# Tuning a minibinder against an M67 family metallopeptidase

The target is an M67 family metallopeptidase from Paenibacillus.

Target sequence: MDMDRPIILPEPVYRGLIRYCSEQSPCEACGLLLGSEAQGALHMERFVPVPNIAERPKHHFIMDPAALIPFLYPSPGEPAPAGIVHSHPRAAAVPSPEDLATPWSDIPSHWIVSLADPRSPVVRAYRYESGGRKYTELTWRLLRGGSGQAGDAESSVQ

Starting binder: MKDKYKLSDKLYIKMFKAFRKEIKKEKKREKKKGKKVTKESIREDYEKVVEKIKKKIKNNPNLQEKLENMSEEEFEEFMKEVKKEFLNE

This is the structural model for those sequences.
């Protein structure tokens, strides 16, 4: 596995993700990032919100499997699950021990959205290691919209 | 208002884990028969299994704790028996 590959998150996907997590607060939001590998990078193409059916959704998330199933078994040519997202309405964007005990360790990235300061959301991505105790933070890049030019960041006057 | 009863968190995790294993087996077996294992059929099967298990727990409240504490192998066998029941309906 290429642990150093770039991860690209388009701005519309990011905004939709943040909006959904904010709407679900004070409950933990959860869902999938669907994506594909191209040109040596992992591109997150779509955020799919999934209902949190946990008994205590303010402190826990369980993704509704009936909503997951259409996306876990993609048809050829469809993007595959590339990330699991959940929110921490009151905590930092750091995995809890419960997060690390996930049955989803085969998903390449795990994203946490902290709304501890709702005016300044923090989004971090992780790879979870086997054994449920370790994680590695992943680097990702926000891809801002442009006039059809993915590499046109230099033409955006900053 | 819509979901008045839920299975416990532990039970949802166990059910879906066992269900995913069974789907892998079904895809291997069904390849030769020409039957398609589609995402729609998978979702329908999952929903039927969940509803059947909810009904069993409603009829025997001690069952949920028993299921939560089963070994993974025992639980997978239980899930197979549940599936056989709705195939016989």
């Amino acid at each position: 596995m290429d642990m150093d590959r770039p991860i690209i998150l388009p701005e519309p996907v990011y905004r939709g993700l943040i909006r959904y997590c904010s709407e679900q607060s004070p409950c933990e939001a959860c869902g999938l990032l669907l994506g594909s590998e191209a040109q040596g990078a992992l591109h997150m193409e779509r955020f799919v919100p999934v209902p949190n059916i946990a008994e205590r959704p303010k402190h826990h998330f369980i993704m509704d499997p009936a909503a997951l199933i259409p996306f876990l078994y993609p048809s050829p040519g469809e993007p595959a699950p590339a990330g699991i997202v959940h929110s921490h309405p009151r905590a930092a964007a750091v995995p809890s021990p419960e997060d690390l005990a996930t049955p989803w360790s085969d998903i390449p990235s795990h994203w946490i959205v902290s709304l501890a300061d709702p005016r300044s959301p923090v989004v971090r991505a992780y790879r979870y290691e086997s054994g449920g105790r370790k994680y590695t933070e992943l680097t990702w890049r926000l891809l801002r919209g442009g006039s059809g030019q993915a590499g046109d960041a230099e033409s955006s006057v900053q | 208002m819509k979901d008045k009863y839920k299975l416990s968190d532990k039970l949802y995790i166990k059910m879906f884990k066992a269900f995913r294993k069974e789907i892998k087996k079904e895809k291997k077996r069904e390849k030769k028969k020409g039957k398609k294992v589609t995402k729609e059929s998978i979702r329908e099967d999952y929903e039927k299994v969940v509803e059947k298990i909810k009904k069993k727990i409603k009829n025997n409240p001690n069952l949920q704790e028993k299921l939560e504490n089963m070994s993974e192998e025992e639980f997978e066998e239980f899930m197979k028996e549940v599936k056989k029941e709705f195939l016989n309906e």

All structures and outcomes here were predicted by computer rather than measured, so real binding may differ.

## 1. E47I

Following E47I, the complex was predicted to be more stable. Glu47, in the binder's second helix, had only grazed the target's Ala66, whereas isoleucine settled against it. Alanine offers just a methyl group, which probably suited a hydrophobic neighbor better than a charged one. This mutant became the current lead.

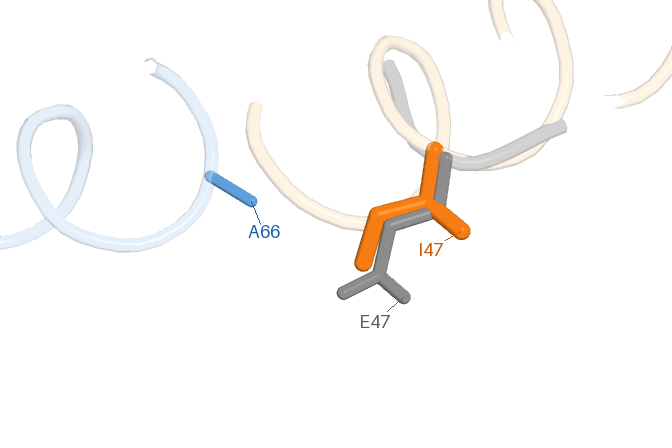
E47I beside Ala66, with the old side chain in gray, the new one in orange and the target in blue. Throughout, dashed lines are the polar contacts of just the one model drawn; the text counts only contacts that most of the models share.

## 2. I47Y

When I47Y was introduced, the model showed looser binding. Tyrosine rested against the target's Ala66 just as isoleucine had, so the contacts alone did not explain the loss. A compact aliphatic group may have fitted there better than a large ring with a hydroxyl. Ile47 stayed.

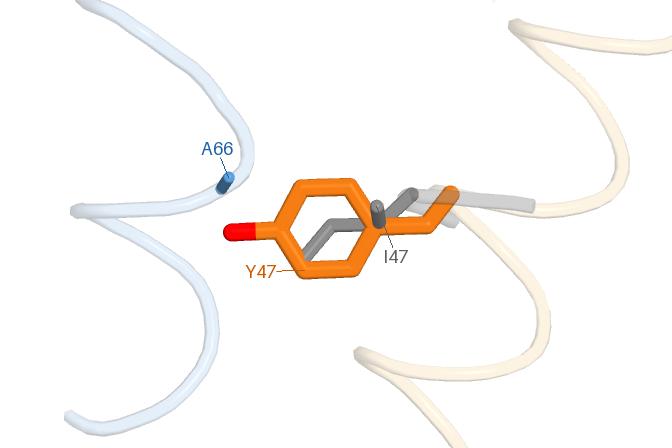
I47Y next to the target's Ala66.

## 3. D9M

Predicted binding, given D9M, dropped sharply. Asp9, in the binder's first helix, had nestled against the target's loop residues Ala54, Glu55 and Ile62 and hydrogen-bonded to the Glu55 backbone. With methionine, the model could not place the binder reliably. That short polar side chain probably anchored the loop, despite the like charge on Glu55, and it was kept.

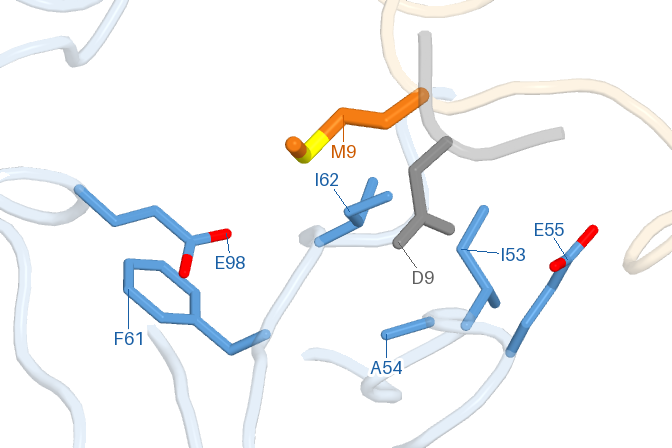
D9M among the target's Ile53, Ala54, Glu55, Phe61, Ile62 and Glu98.

## 4. S8H

The S8H mutant, set against the current lead, was predicted to bind about equally well. At this binder loop position, histidine leaned on the target's Glu55, which serine had only brushed. The backbone of the binder's Asp9 also gained a hydrogen bond to Glu55. The added contact brought no clear benefit, so Ser8 remained.

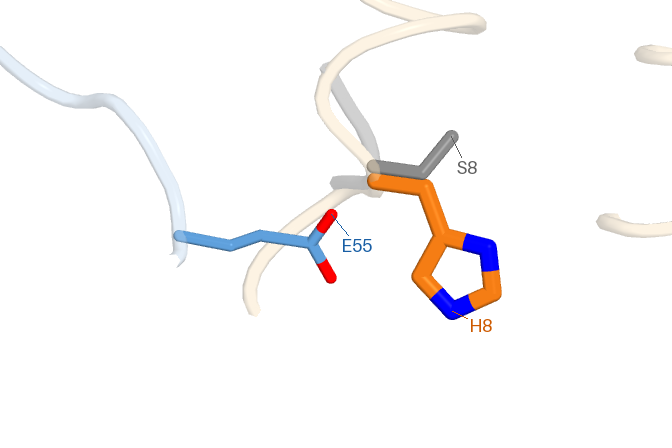
S8H alongside the target's Glu55.

## 5. F16L

F16L weakened the predicted affinity. From the first helix, Phe16 had spanned a hydrophobic patch formed by the target's Pro65, Ile69, Leu72 and Trp104, but leucine reached only Trp104. The binder's Lys17 and Phe19 picked up contacts with the target's Pro103 and Ile69, respectively, while its Arg43 lost touch with Ile69. Leucine was probably too small for the patch, and Phe16 stayed.

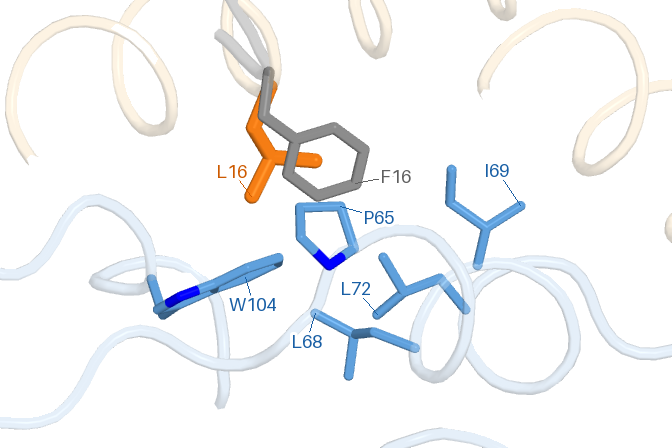
F16L facing the target's Pro65, Leu68, Ile69, Leu72 and Trp104.

## 6. R43K

Following R43K, the modelled complex was about as stable as before. Arg43, in the second helix, had hydrogen-bonded to the backbone of the target's Ala66 and lain against Ile69 and Pro70. Lysine simply rested on Ala66 and Ile69, suggesting that the hydrogen bond was dispensable. The change was not carried forward.

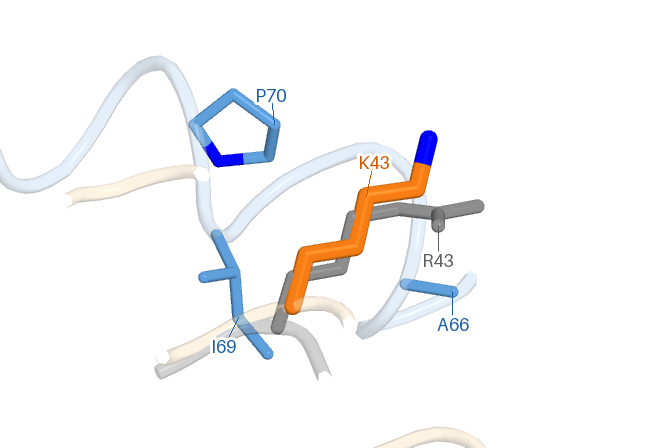
R43K near the target's Ala66, Ile69 and Pro70.

## 7. R43W

Introducing R43W gave far looser predicted binding. Tryptophan touched the target's Ala66 and Ile69, as lysine had. However, the binder's Tyr46 lost its contact with Ala66, while its Lys17 gained one with the target's Pro103. The bulky, rigid indole may have disturbed how the second helix sat on the target, and it was set aside.

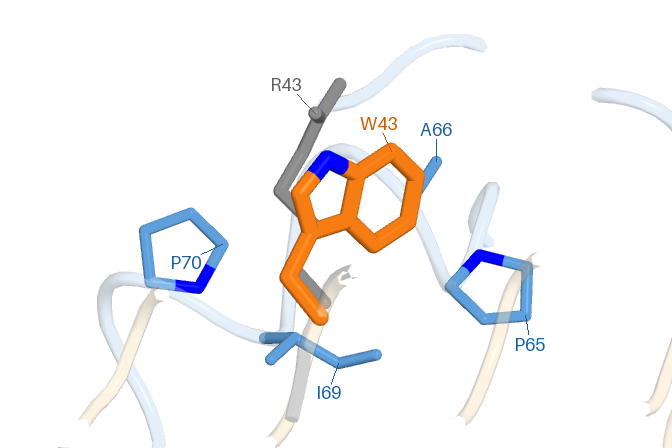
R43W with the target's Pro65, Ala66, Ile69 and Pro70.

## 8. I42L

With I42L, computed binding fell. Ile42, in the second helix, had fitted against the target's Ile69 and Tyr73, whereas leucine only skimmed Ile69. The binder's Phe16 and Phe19 gained contacts with the target's Leu68 and Ile69, respectively, but its Lys6 lost a hydrogen bond to the target's Ile53 backbone. These isomers differ in branching, so shape seemed to matter. Ile42 was retained.

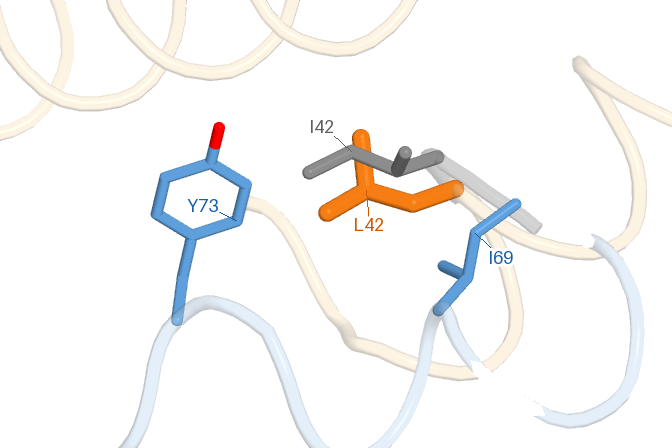
I42L opposite the target's Ile69 and Tyr73.

## 9. I42F

The I42F mutant was predicted to be a weaker binder than the current lead. Phenylalanine also lost the target's Tyr73 and hardly met Ile69. The binder's Phe16, Ile23 and Lys24 found new contacts with the target's Leu68, Ile69 and Tyr73, respectively, while its Arg43 lost Ile69. Extra bulk apparently could not replace the fit of isoleucine, which stayed.

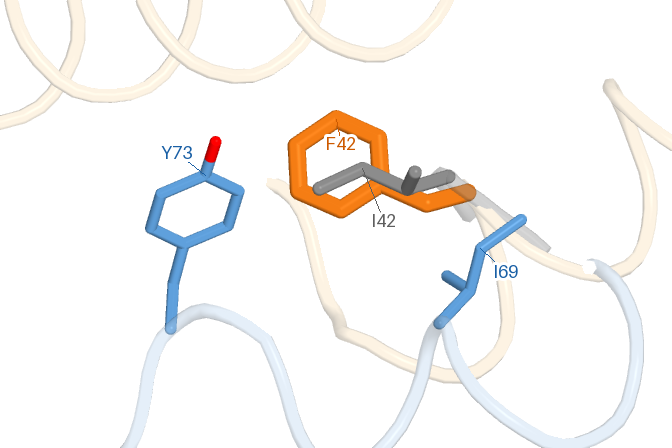
I42F beside the target's Ile69 and Tyr73.

## 10. R43L

R43L improved the predicted affinity. Leucine gave up arginine's hydrogen bond and its contact with the target's Pro70, and lay against Ala66 and Ile69. The binder's Lys39 also reached the target's Tyr73. Lysine and tryptophan at position 43 had touched the same residues as leucine, so its advantage probably came from being both uncharged and moderate in size. E47I/R43L became the current lead.

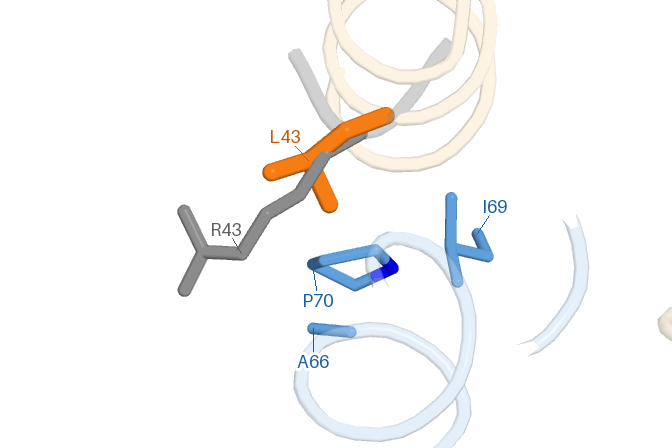
R43L against the target's Ala66, Ile69 and Pro70.

## 11. I23T

Following I23T, the predicted stability of the complex was essentially unchanged. At this position in the first helix, both side chains touched the target's Tyr73. Threonine is smaller and more polar, but it shares isoleucine's beta branching, which may have been enough. The current lead kept Ile23.

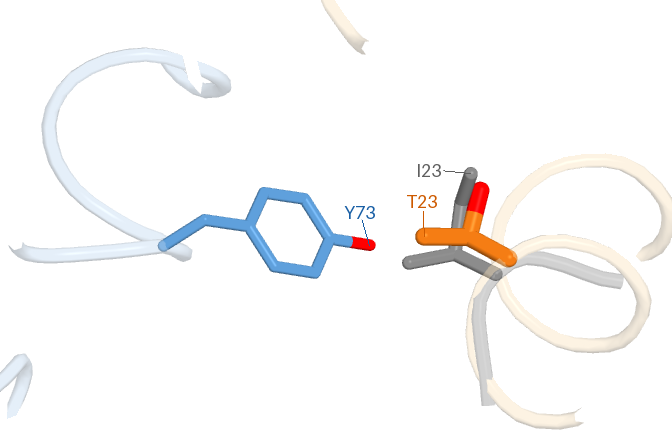
I23T next to the target's Tyr73.

## 12. S41E

When S41E was introduced, modelled binding held steady. Neither serine nor glutamate at this second-helix position made lasting contact with the target, so the new negative charge presumably had little to act on. Ser41 stayed.

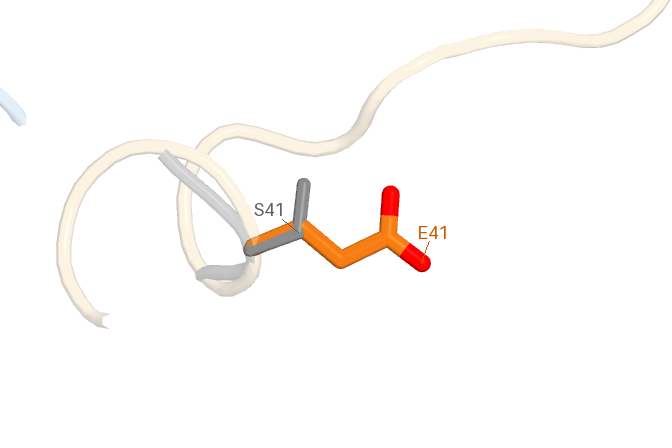
S41E, with no target residue close enough to be drawn.

## 13. L7Q

Predicted binding, given L7Q, fell steeply. In this binder loop, leucine and glutamine alike only grazed the target's Glu55. The losses lay elsewhere: the binder's Lys6 and Arg20 gave up hydrogen bonds to the backbones of the target's Ile53 and Pro103, respectively. Leu7 may have helped hold the binder in the shape those bonds required, and it was kept.

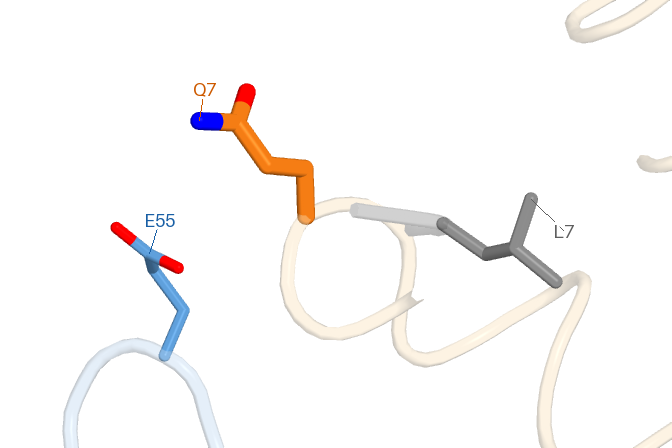
L7Q near the target's Glu55, with the old binder laid onto the new pose.

## 14. K55E

The K55E mutant and the current lead were predicted to be roughly equivalent binders. The binder's position 55, in the second helix, had no consistent contact with the target as either lysine or glutamate. That probably explained why reversing its charge mattered so little. The change was not adopted.

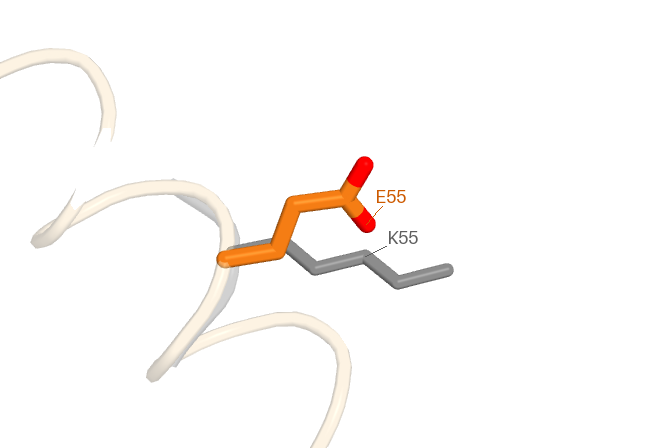
K55E, with no target residue near enough to appear.

## 15. I13K

I13K left the predicted affinity about where it was. Lysine preserved this first-helix position's contact with the target's Ile62 and added a salt bridge to the target's Glu98. The cost of drawing a charge out of water may have offset the new pairing. Ile13 remained.

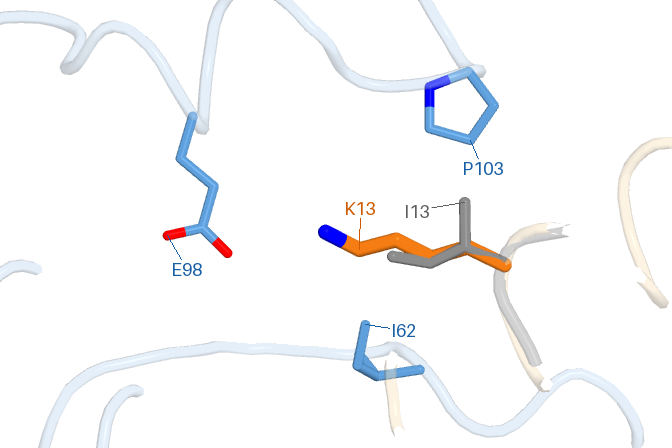
I13K among the target's Ile62, Glu98 and Pro103.

## 16. L7R

Following L7R, the complex was predicted to be less stable. Unlike leucine, arginine hydrogen-bonded to the backbone of the target's Ile53 and Ala54. However, the binder's Lys6 lost its own bond to Ile53, and its Tyr46 lost contact with the target's Ala66. As with glutamine, a polar replacement may have unsettled the loop, though the penalty was smaller here. Leu7 stayed.

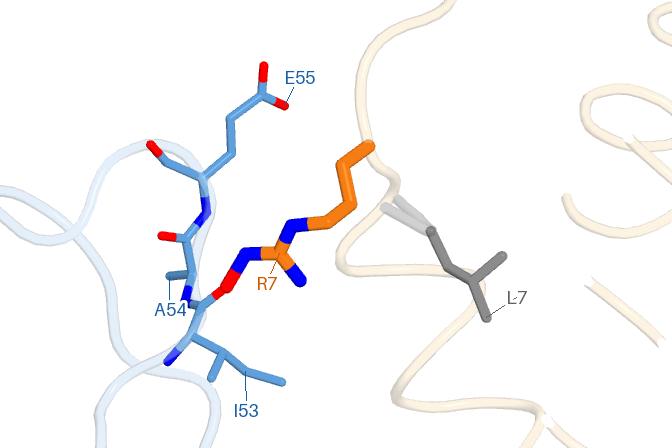
L7R with the target's Ile53, Ala54 and Glu55, and the old binder laid onto the new pose.

## The final design

The best design overall was E47I/R43L. It was predicted to bind far better than the starting binder, and its interface was modelled with confidence.

Final sequence: MKDKYKLSDKLYIKMFKAFRKEIKKEKKREKKKGKKVTKESILEDYIKVVEKIKKKIKNNPNLQEKLENMSEEEFEEFMKEVKKEFLNE

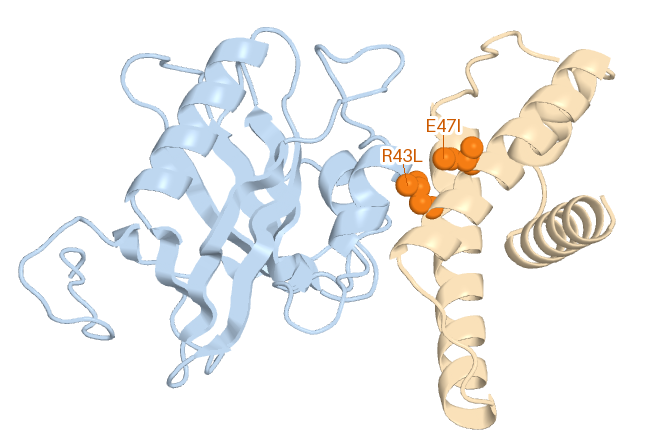
The whole final complex, with the target in pale blue, the binder in pale orange and the side chains changed by E47I/R43L as orange spheres.

## What this target wants from a binder

The predictions favored well-fitted hydrophobic side chains over the target's helical surface from Pro65 to Leu72 and the adjoining Tyr73. On the binder, that meant an aromatic ring at 16, isoleucine at 42, and medium-sized aliphatic residues at 43 and 47, although Ile47 was not among the final model's main contacts. The binder's Tyr46 also covered this surface but was never varied.

At the target's loops, the predictions favored keeping the binder's short, polar Asp9, along with the hydrophobic Leu7 despite its slight contact. Other binder residues contributed but went untested: Lys6 and Tyr12 met the target's Ile53, while Arg20 and Lys39 formed salt bridges with its Asp106 and Glu78, respectively.

The changes to avoid, by these predictions, were methionine at 9, glutamine or arginine at 7, leucine at 16 or 42, and aromatic rings at 42, 43 or 47. Positions 8, 13, 23, 41 and 55 each tolerated the substitution tried, and an extra hydrogen bond or salt bridge was not in itself enough to improve predicted binding.